# Side Chains at the Interface of a Minibinder and Bleomycin Resistance Protein

The starting design is a helical minibinder of 66 residues that rests its first two helices against bleomycin resistance protein.

Target sequence: MSSTSSAAAIFPGLVPELLVTDLEASLAFWVGLCGFDVLYDRPAERFAYLQLGSAQLMLEQVGVSRNWVTGALEAPLGRGVNFQISVPAIEPVVERLAHAGWPLFMAPETTWYETGPTRSGVSQFLVQDPDGYLLRLTTPHGVRA

Starting design: SKAREIQYKALLNMLAEQLLKAYRAGDEEGIERLKNSIRRVAKKYGRSPEEIEEAVEEVVEELKAQ

Here is the predicted structure of the unmutated complex.
Amino acid sequence: MSSTSSAAAIFPGLVPELLVTDLEASLAFWVGLCGFDVLYDRPAERFAYLQLGSAQLMLEQVGVSRNWVTGALEAPLGRGVNFQISVPAIEPVVERLAHAGWPLFMAPETTWYETGPTRSGVSQFLVQDPDGYLLRLTTPHGVRA
Amino acid sequence: SKAREIQYKALLNMLAEQLLKAYRAGDEEGIERLKNSIRRVAKKYGRSPEEIEEAVEEVVEELKAQ
Repeated sequence: MSSTSSAAAIFPGLVPELLVTDLEASLAFWVGLCGFDVLYDRPAERFAYLQLGSAQLMLEQVGVSRNWVTGALEAPLGRGVNFQISVPAIEPVVERLAHAGWPLFMAPETTWYETGPTRSGVSQFLVQDPDGYLLRLTTPHGVRA
Repeated sequence: SKAREIQYKALLNMLAEQLLKAYRAGDEEGIERLKNSIRRVAKKYGRSPEEIEEAVEEVVEELKAQ
């Protein structure tokens, strides 16, 4: 087991683990459409550790390894939770989703808000993964005077 | 739900395309993994593995016609 490239180099304070019904389906969405990378995986456990910039999360397929389940798993999963994830630009992700025929939960929008003497802009949209986990994909646009 | 059905069809299309690529590459482990993925997804939505395999074959036929 190599420990030098992932855990030591990156130590985020919170890494969600999402129980999923089918790992390949989830990877098609998270990696193929959203642009995450698989940092490492454990194939026998049907587990993958994903990264996109500073965002990290884990996917684990139910029913294979030890799963910490708090109640009946009925879609959509993750009810009441959303994951705000920064991406370099939302447009390429929206385009890949559209090409795949994948519907959005909320269409892209850009909002500017006051942050003291300057203004900050954010573009975002919402989309659900194959199990219903809600993503809020955002791109900050910096500040204006 | 109807929204989940739309996502289901998009997901099956993506898995079918990956399966086609695995066939073209001669990736036998990938073929088996993706067939199992399609079976799990189909079972989740109440469809038979036979129905999914027929849909995959239709996708392959459409790609050959292009």

Binder helix 1 lays I6, Q7, A10, L11 and M14 across a largely nonpolar surface formed by target A25, L33, W102, P103 and P130. Helix 2 faces a more polar region, where binder R33, S37, R40 and K44 meet target T21, D22, E24 and D131. All structures and binding changes described here are computed predictions, unconfirmed by measurement.

## The acidic patch and the neighboring nonpolar surface

In the first trial, modeling suggests that S37->N greatly loosens binding relative to the starting design. S37, on binder helix 2, hydrogen-bonds to target D22 and sits against target E24. Asparagine is also polar, but its extra bulk may not fit here. The variant has no reliable placement on the target, and serine stays.

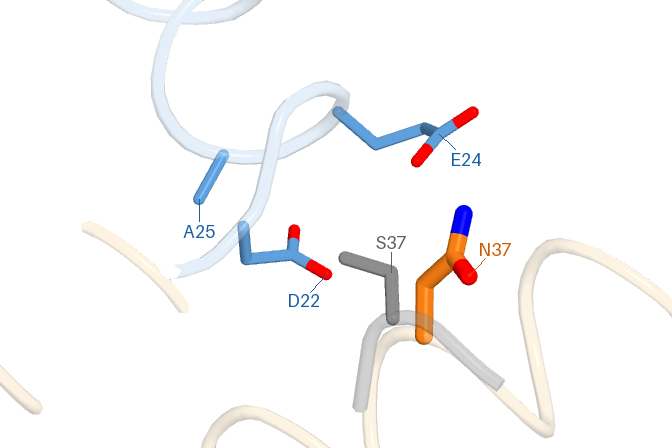
S37->N is overlaid on the earlier pose near target D22, E24 and A25, with the old side chain gray, the new one orange and target residues blue. In every panel, a dashed line is a polar contact in that particular model; some don't hold up in repeat predictions, and the text doesn't count them.

In this binder, R33->Y is predicted to reduce binding. The helix 2 arginine forms a salt bridge with target E24. Tyrosine still touches E24 and reaches target P43 and R46, but these contacts apparently cannot replace the charge pairing. R33 is retained.

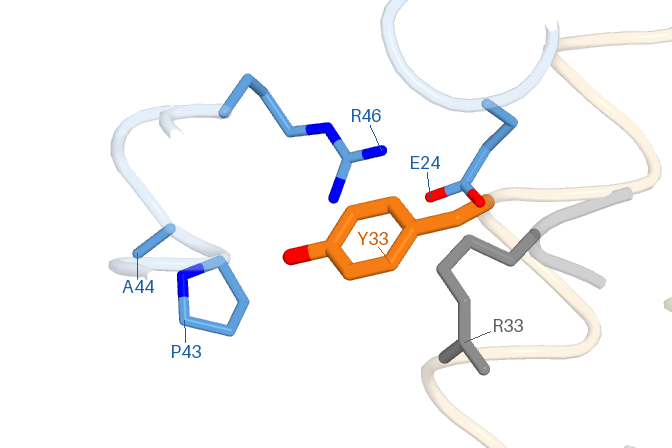
R33->Y is shown with target E24, P43, A44 and R46.

On helix 1, L11->N is computed to be an affinity-reducing change. Leucine nestles among target A25, W102 and P130, a setting that probably suits a polar amide poorly. The variant adopts a different pose, with asparagine touching target L39 and hydrogen-bonding to target Q51. L11 is kept.

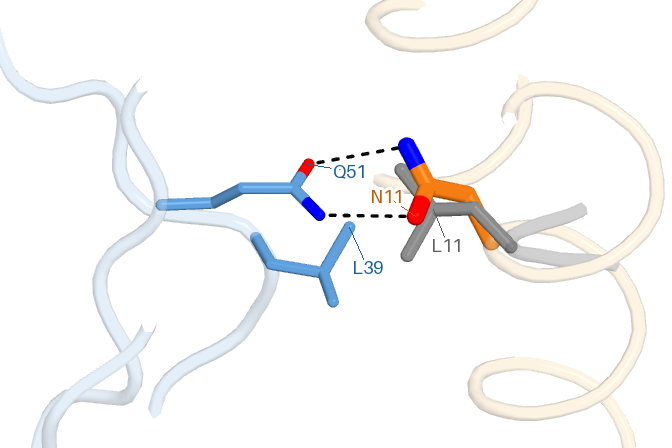
L11->N is shown near target L39 and Q51, with the old binder overlaid on the new pose.

Modeling suggests that R40->L, back on helix 2, loosens binding sharply. Arginine lies against target D22 and forms a salt bridge with it, despite the nearby positive charge of target R46. Leucine cannot pair with the carboxylate, which may explain why no convincing complex emerges. The substitution is dropped.

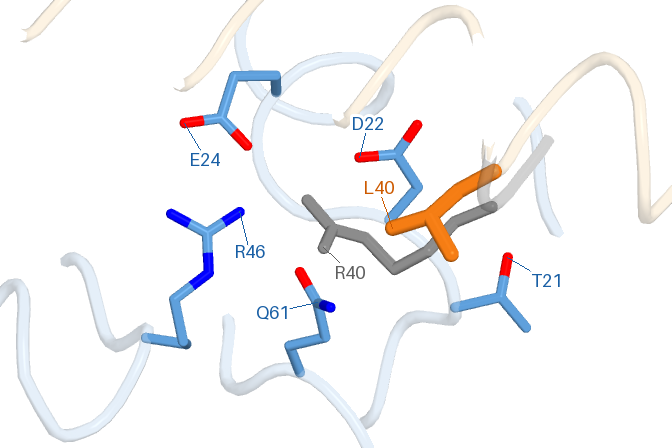
R40->L is shown with target T21, D22, E24, R46 and Q61.

In the same binder, S37->L is expected to reduce binding severely. Leucine removes the hydroxyl that bonds to target D22 and adds bulk beside target E24, and the variant's pose is uncertain. Together with the asparagine result, this suggests that the site needs a small side chain. The starting design remains the best design so far.

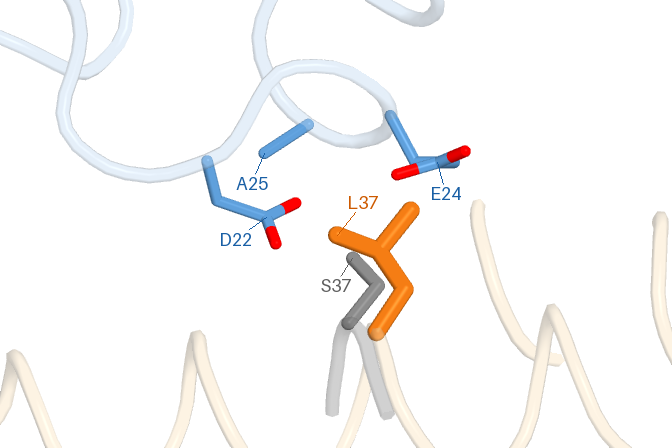
S37->L is overlaid on the earlier pose near target D22, E24 and A25.

## The target loops and the flank of helix 2

K44->Q, on helix 2, is predicted to be an affinity-enhancing change. Lysine hydrogen-bonds to target T21 and forms a salt bridge with target D131. Glutamine rests against T21 and hydrogen-bonds to D131 and the backbone of target P130, which also gains a bond from binder Y45. This rearranged network may help in the present design, although the contacts do not establish the cause. Q44 is carried forward.

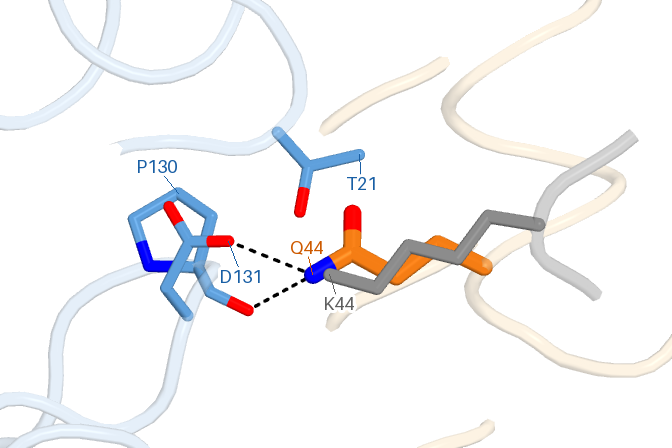
K44->Q is shown with target T21, P130 and D131.

The modeled complex suggests that I6->Q/L34->F tightens binding relative to the best design so far. On helix 1, I6 now only grazes target G101 and P103, whereas glutamine settles against P103, as does binder A3. On helix 2, phenylalanine keeps leucine's contact with target E24. Closer packing may account for the gain, but neither substitution is tested alone. Both are carried forward.

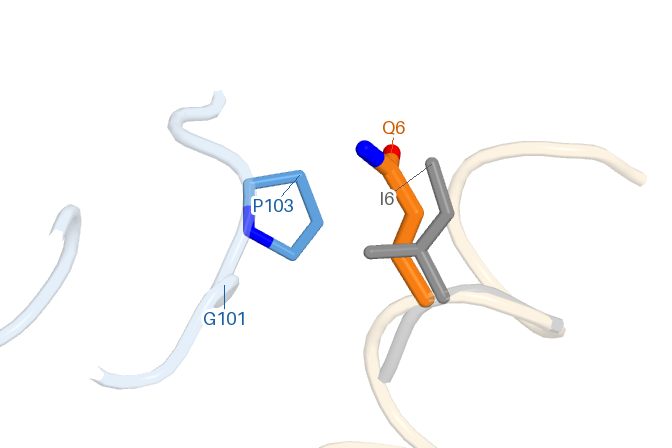
I6->Q is shown with target G101 and P103.

In this updated binder, S37->N is again predicted to reduce binding greatly. Serine still bonds to target D22 and touches target E24, while the asparagine variant cannot be placed reliably. The gains elsewhere evidently do not relax the demands on this position, and S37 stays.

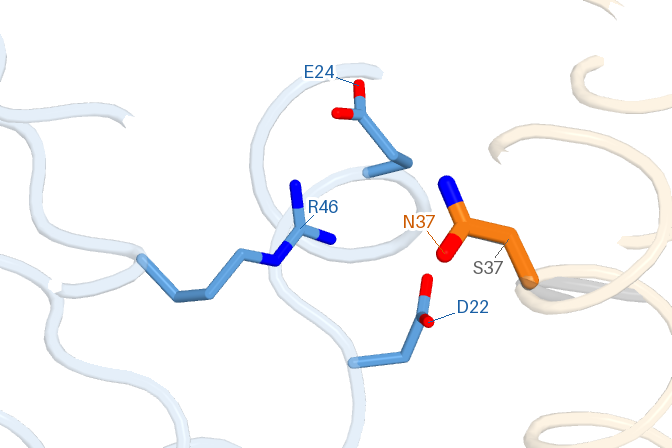
S37->N is overlaid on the earlier pose near target D22, E24 and R46.

Q44->M is computed to be roughly affinity-neutral. Methionine gives up glutamine's hydrogen bonds but lies against the same target residues, T21, P130 and D131. Packing by a long, flexible side chain seems able to stand in for polar bonding here. With no clear gain, Q44 is retained.

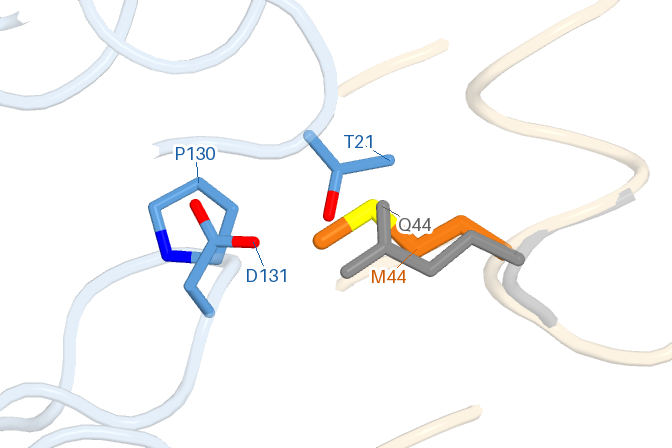
Q44->M is shown with target T21, P130 and D131.

## Around target D22 and E24, and out to helix 3

The modeled complex suggests that F34->R/V41->N, both on helix 2, loosens binding. Arginine keeps the contact with target E24 and adds a salt bridge. Asparagine hydrogen-bonds to target D22, which valine only brushes. The new polar contacts may not repay the cost of stripping water from these groups, though the effects of the two substitutions cannot be separated. Neither is kept.

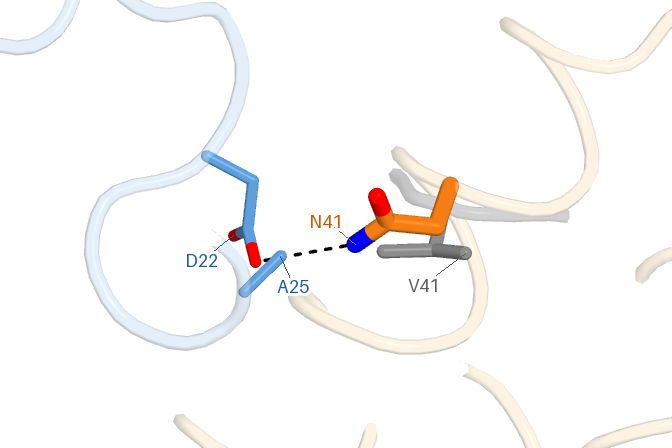
V41->N is shown with target D22 and A25.

In this binder, L15->F/R40->Q is predicted to reduce binding. On helix 1, phenylalanine extends leucine's contact with target E24 to target A25. Glutamine loses arginine's salt bridge and scarcely reaches target D22, while binder R33 and F34 no longer pack against E24. The lost charge pair is a plausible cause, given R40->L, but the larger ring may contribute. The pair is set aside.

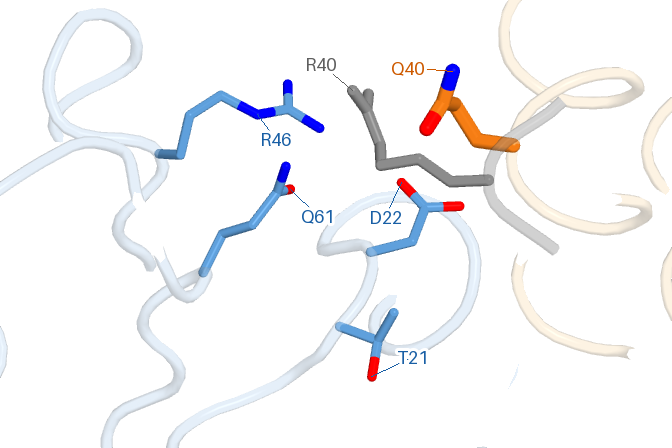
R40->Q is shown with target T21, D22, R46 and Q61.

L63->V is computed to be an affinity-enhancing change. The position lies on binder helix 3, and neither leucine nor valine makes lasting contact with the target, so the contacts do not explain the result. V63 joins the best design so far.

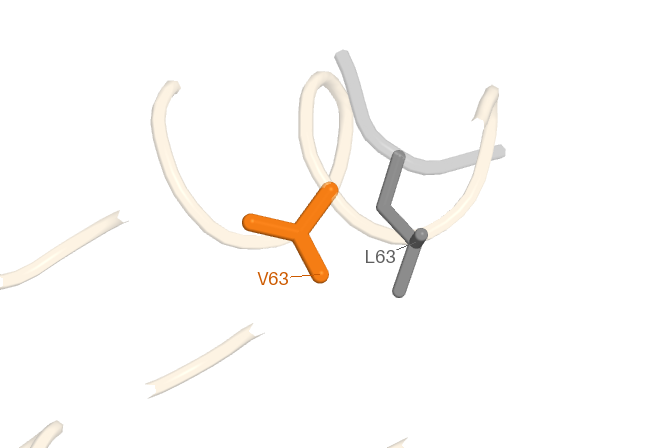
L63->V is shown with no target residue close enough to be drawn.

Modeling suggests that R40->H greatly loosens binding. Histidine is shorter than arginine and mostly uncharged at neutral pH, so it probably cannot maintain the salt bridge to target D22. As with leucine, no dependable pose is found, and R40 stays.

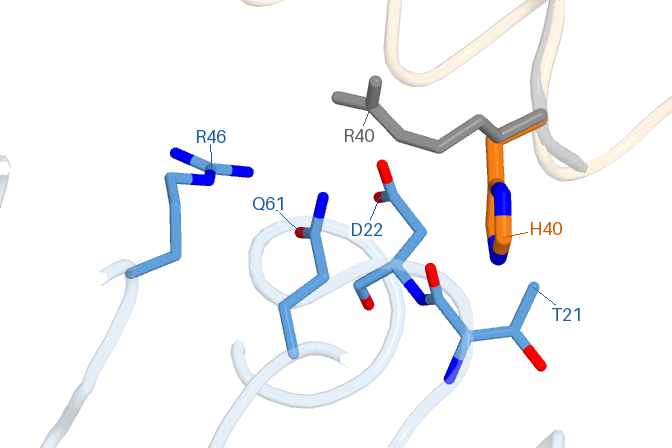
R40->H is overlaid on the earlier pose near target T21, D22, R46 and Q61.

In this binder, R33->K is expected to leave binding about the same. Lysine preserves both the packing and the salt bridge with target E24. Set beside the tyrosine result, this suggests that positive charge matters more here than arginine's particular shape. R33 remains in place.

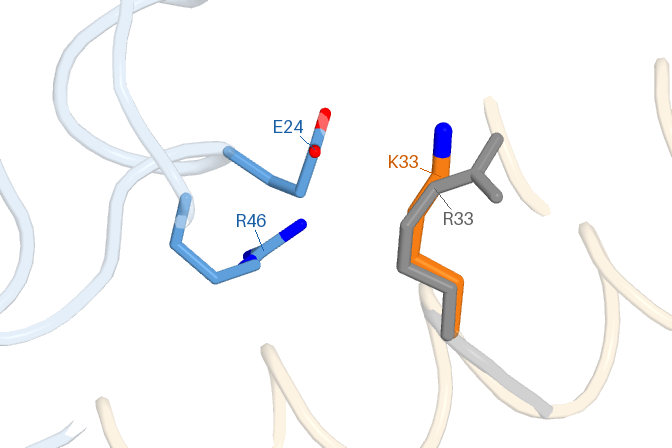
R33->K is shown with target E24 and R46.

## The target's P130 loop and W102 surface

The reversal Q44->K is predicted to be roughly affinity-neutral. Lysine keeps the hydrogen bonds to target T21 and the P130 backbone and forms a salt bridge with target D131. Binder R40 gains a salt bridge to target E24 and binder V41 touches target D22, but binder R4 and Y45 lose their bonds to P130. These changes may offset one another, and glutamine's earlier advantage appears to depend on the surrounding sequence. Q44 is kept.

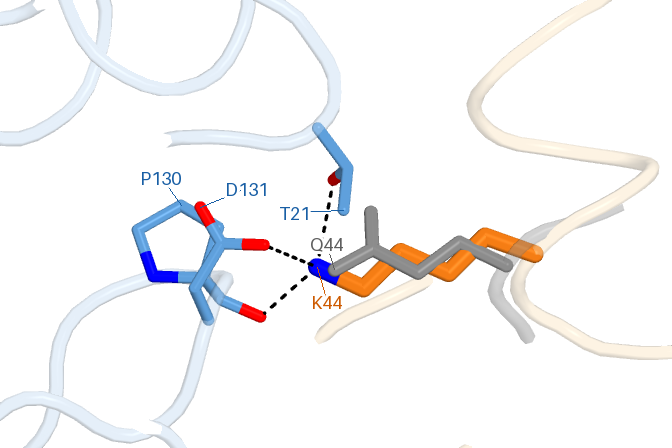
Q44->K is shown with target T21, P130 and D131.

The modeled complex suggests that R4->N loosens binding. From near the start of helix 1, arginine donates a hydrogen bond to the backbone of target P130. Asparagine makes no persistent contact, probably because it is too short to span the gap. R4 is retained.

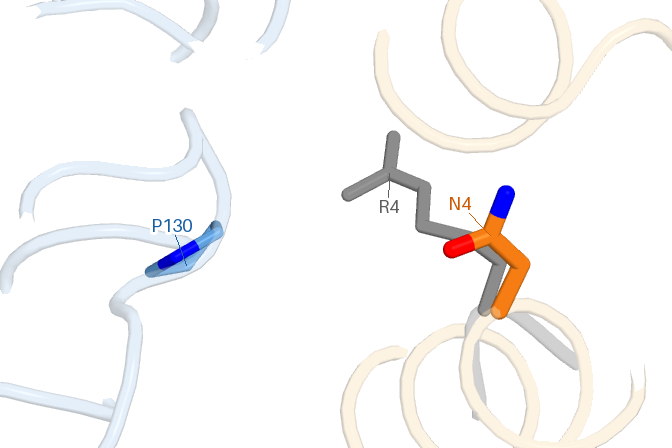
R4->N is shown with target P130.

In this binder, M14->F/Y45->L is predicted to reduce binding. The helix 1 methionine fits against target A28, L33 and W102, whereas the more rigid phenylalanine touches only A28. On helix 2, leucine loses tyrosine's bond to the target P130 backbone. Binder Q44 also loses its bond there, and binder L15 leaves target E24. Either substitution could be responsible, and neither is kept.

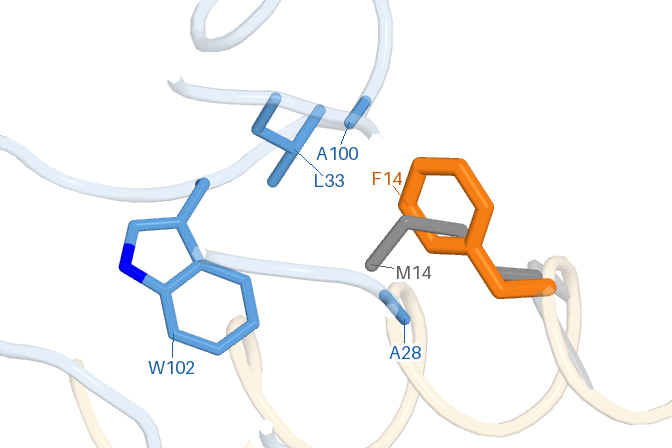
M14->F is shown with target A28, L33, A100 and W102.

## Packing at target E24 and P103

F34->Y is computed to be roughly affinity-neutral. Both aromatic rings lie against target E24, and the added hydroxyl finds no bonding partner on the target. The shared ring probably supplies the useful contact, and F34 stays.

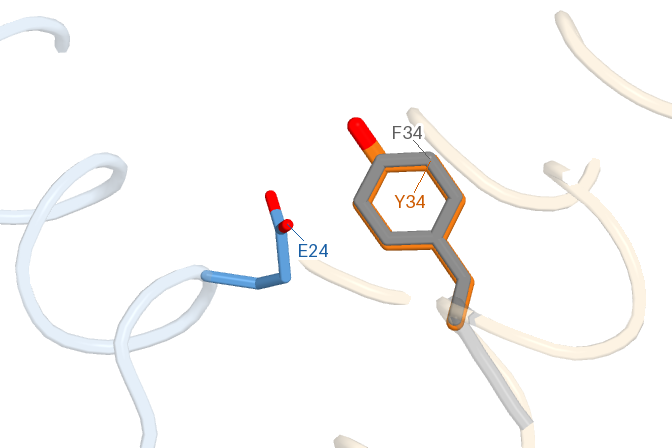
F34->Y is shown with target E24.

The modeled complex suggests that A3->T/F34->D greatly loosens binding. On helix 1, threonine keeps alanine's contact with target P103, but on helix 2, aspartate hardly meets target E24. Lost packing and repulsion between carboxylates offer a likely explanation, although the trial does not isolate F34->D. Both substitutions are dropped.

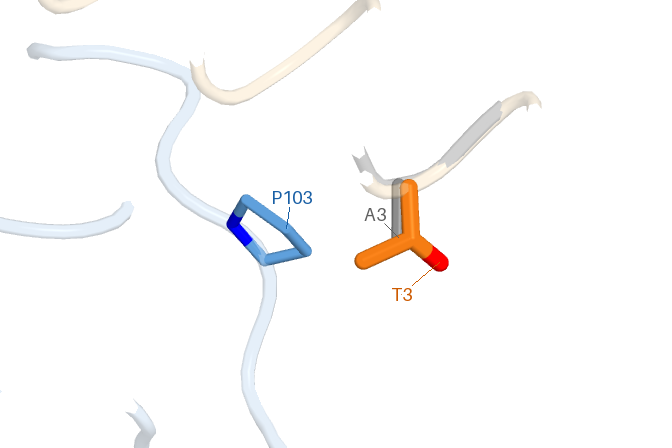
A3->T is shown with target P103.

## The interface as a whole

The best design overall carries I6->Q/L34->F/K44->Q/L63->V. Its interface is modeled with confidence, and its predicted binding is far better than that of the starting design.

Final design: SKAREQQYKALLNMLAEQLLKAYRAGDEEGIERFKNSIRRVAKQYGRSPEEIEEAVEEVVEEVKAQ

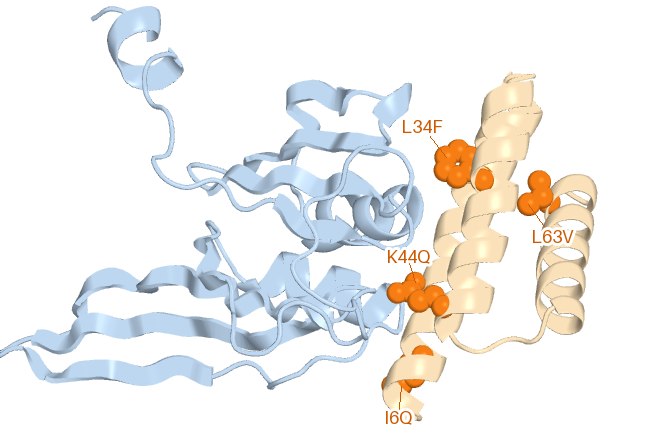
The final complex is shown with the target pale blue, the binder pale orange and the side chains that differ from the start as orange spheres.

On binder helix 2, the predictions favor a small serine at position 37 and arginine at 40, both directed at target D22. Facing target E24, they favor arginine or lysine at 33 and accept phenylalanine or tyrosine at 34. Binder position 44 is more permissive, with methionine and lysine each comparable to glutamine in the later designs.

On helix 1, they favor arginine's long reach from position 4 to the target P130 backbone and a nonpolar leucine at 11 beside target W102. The best design also has Q6 against target P103, M14 against target W102 and Y45 bonded to target P130, though evidence for these comes only from paired substitutions. Binder V63 is favored without an evident interface role.

The predictions argue against enlarging binder position 37, removing the positive charge at 33 or 40, shortening 4 or making 11 polar. An acidic side chain at 34, next to target E24, is probably also best avoided.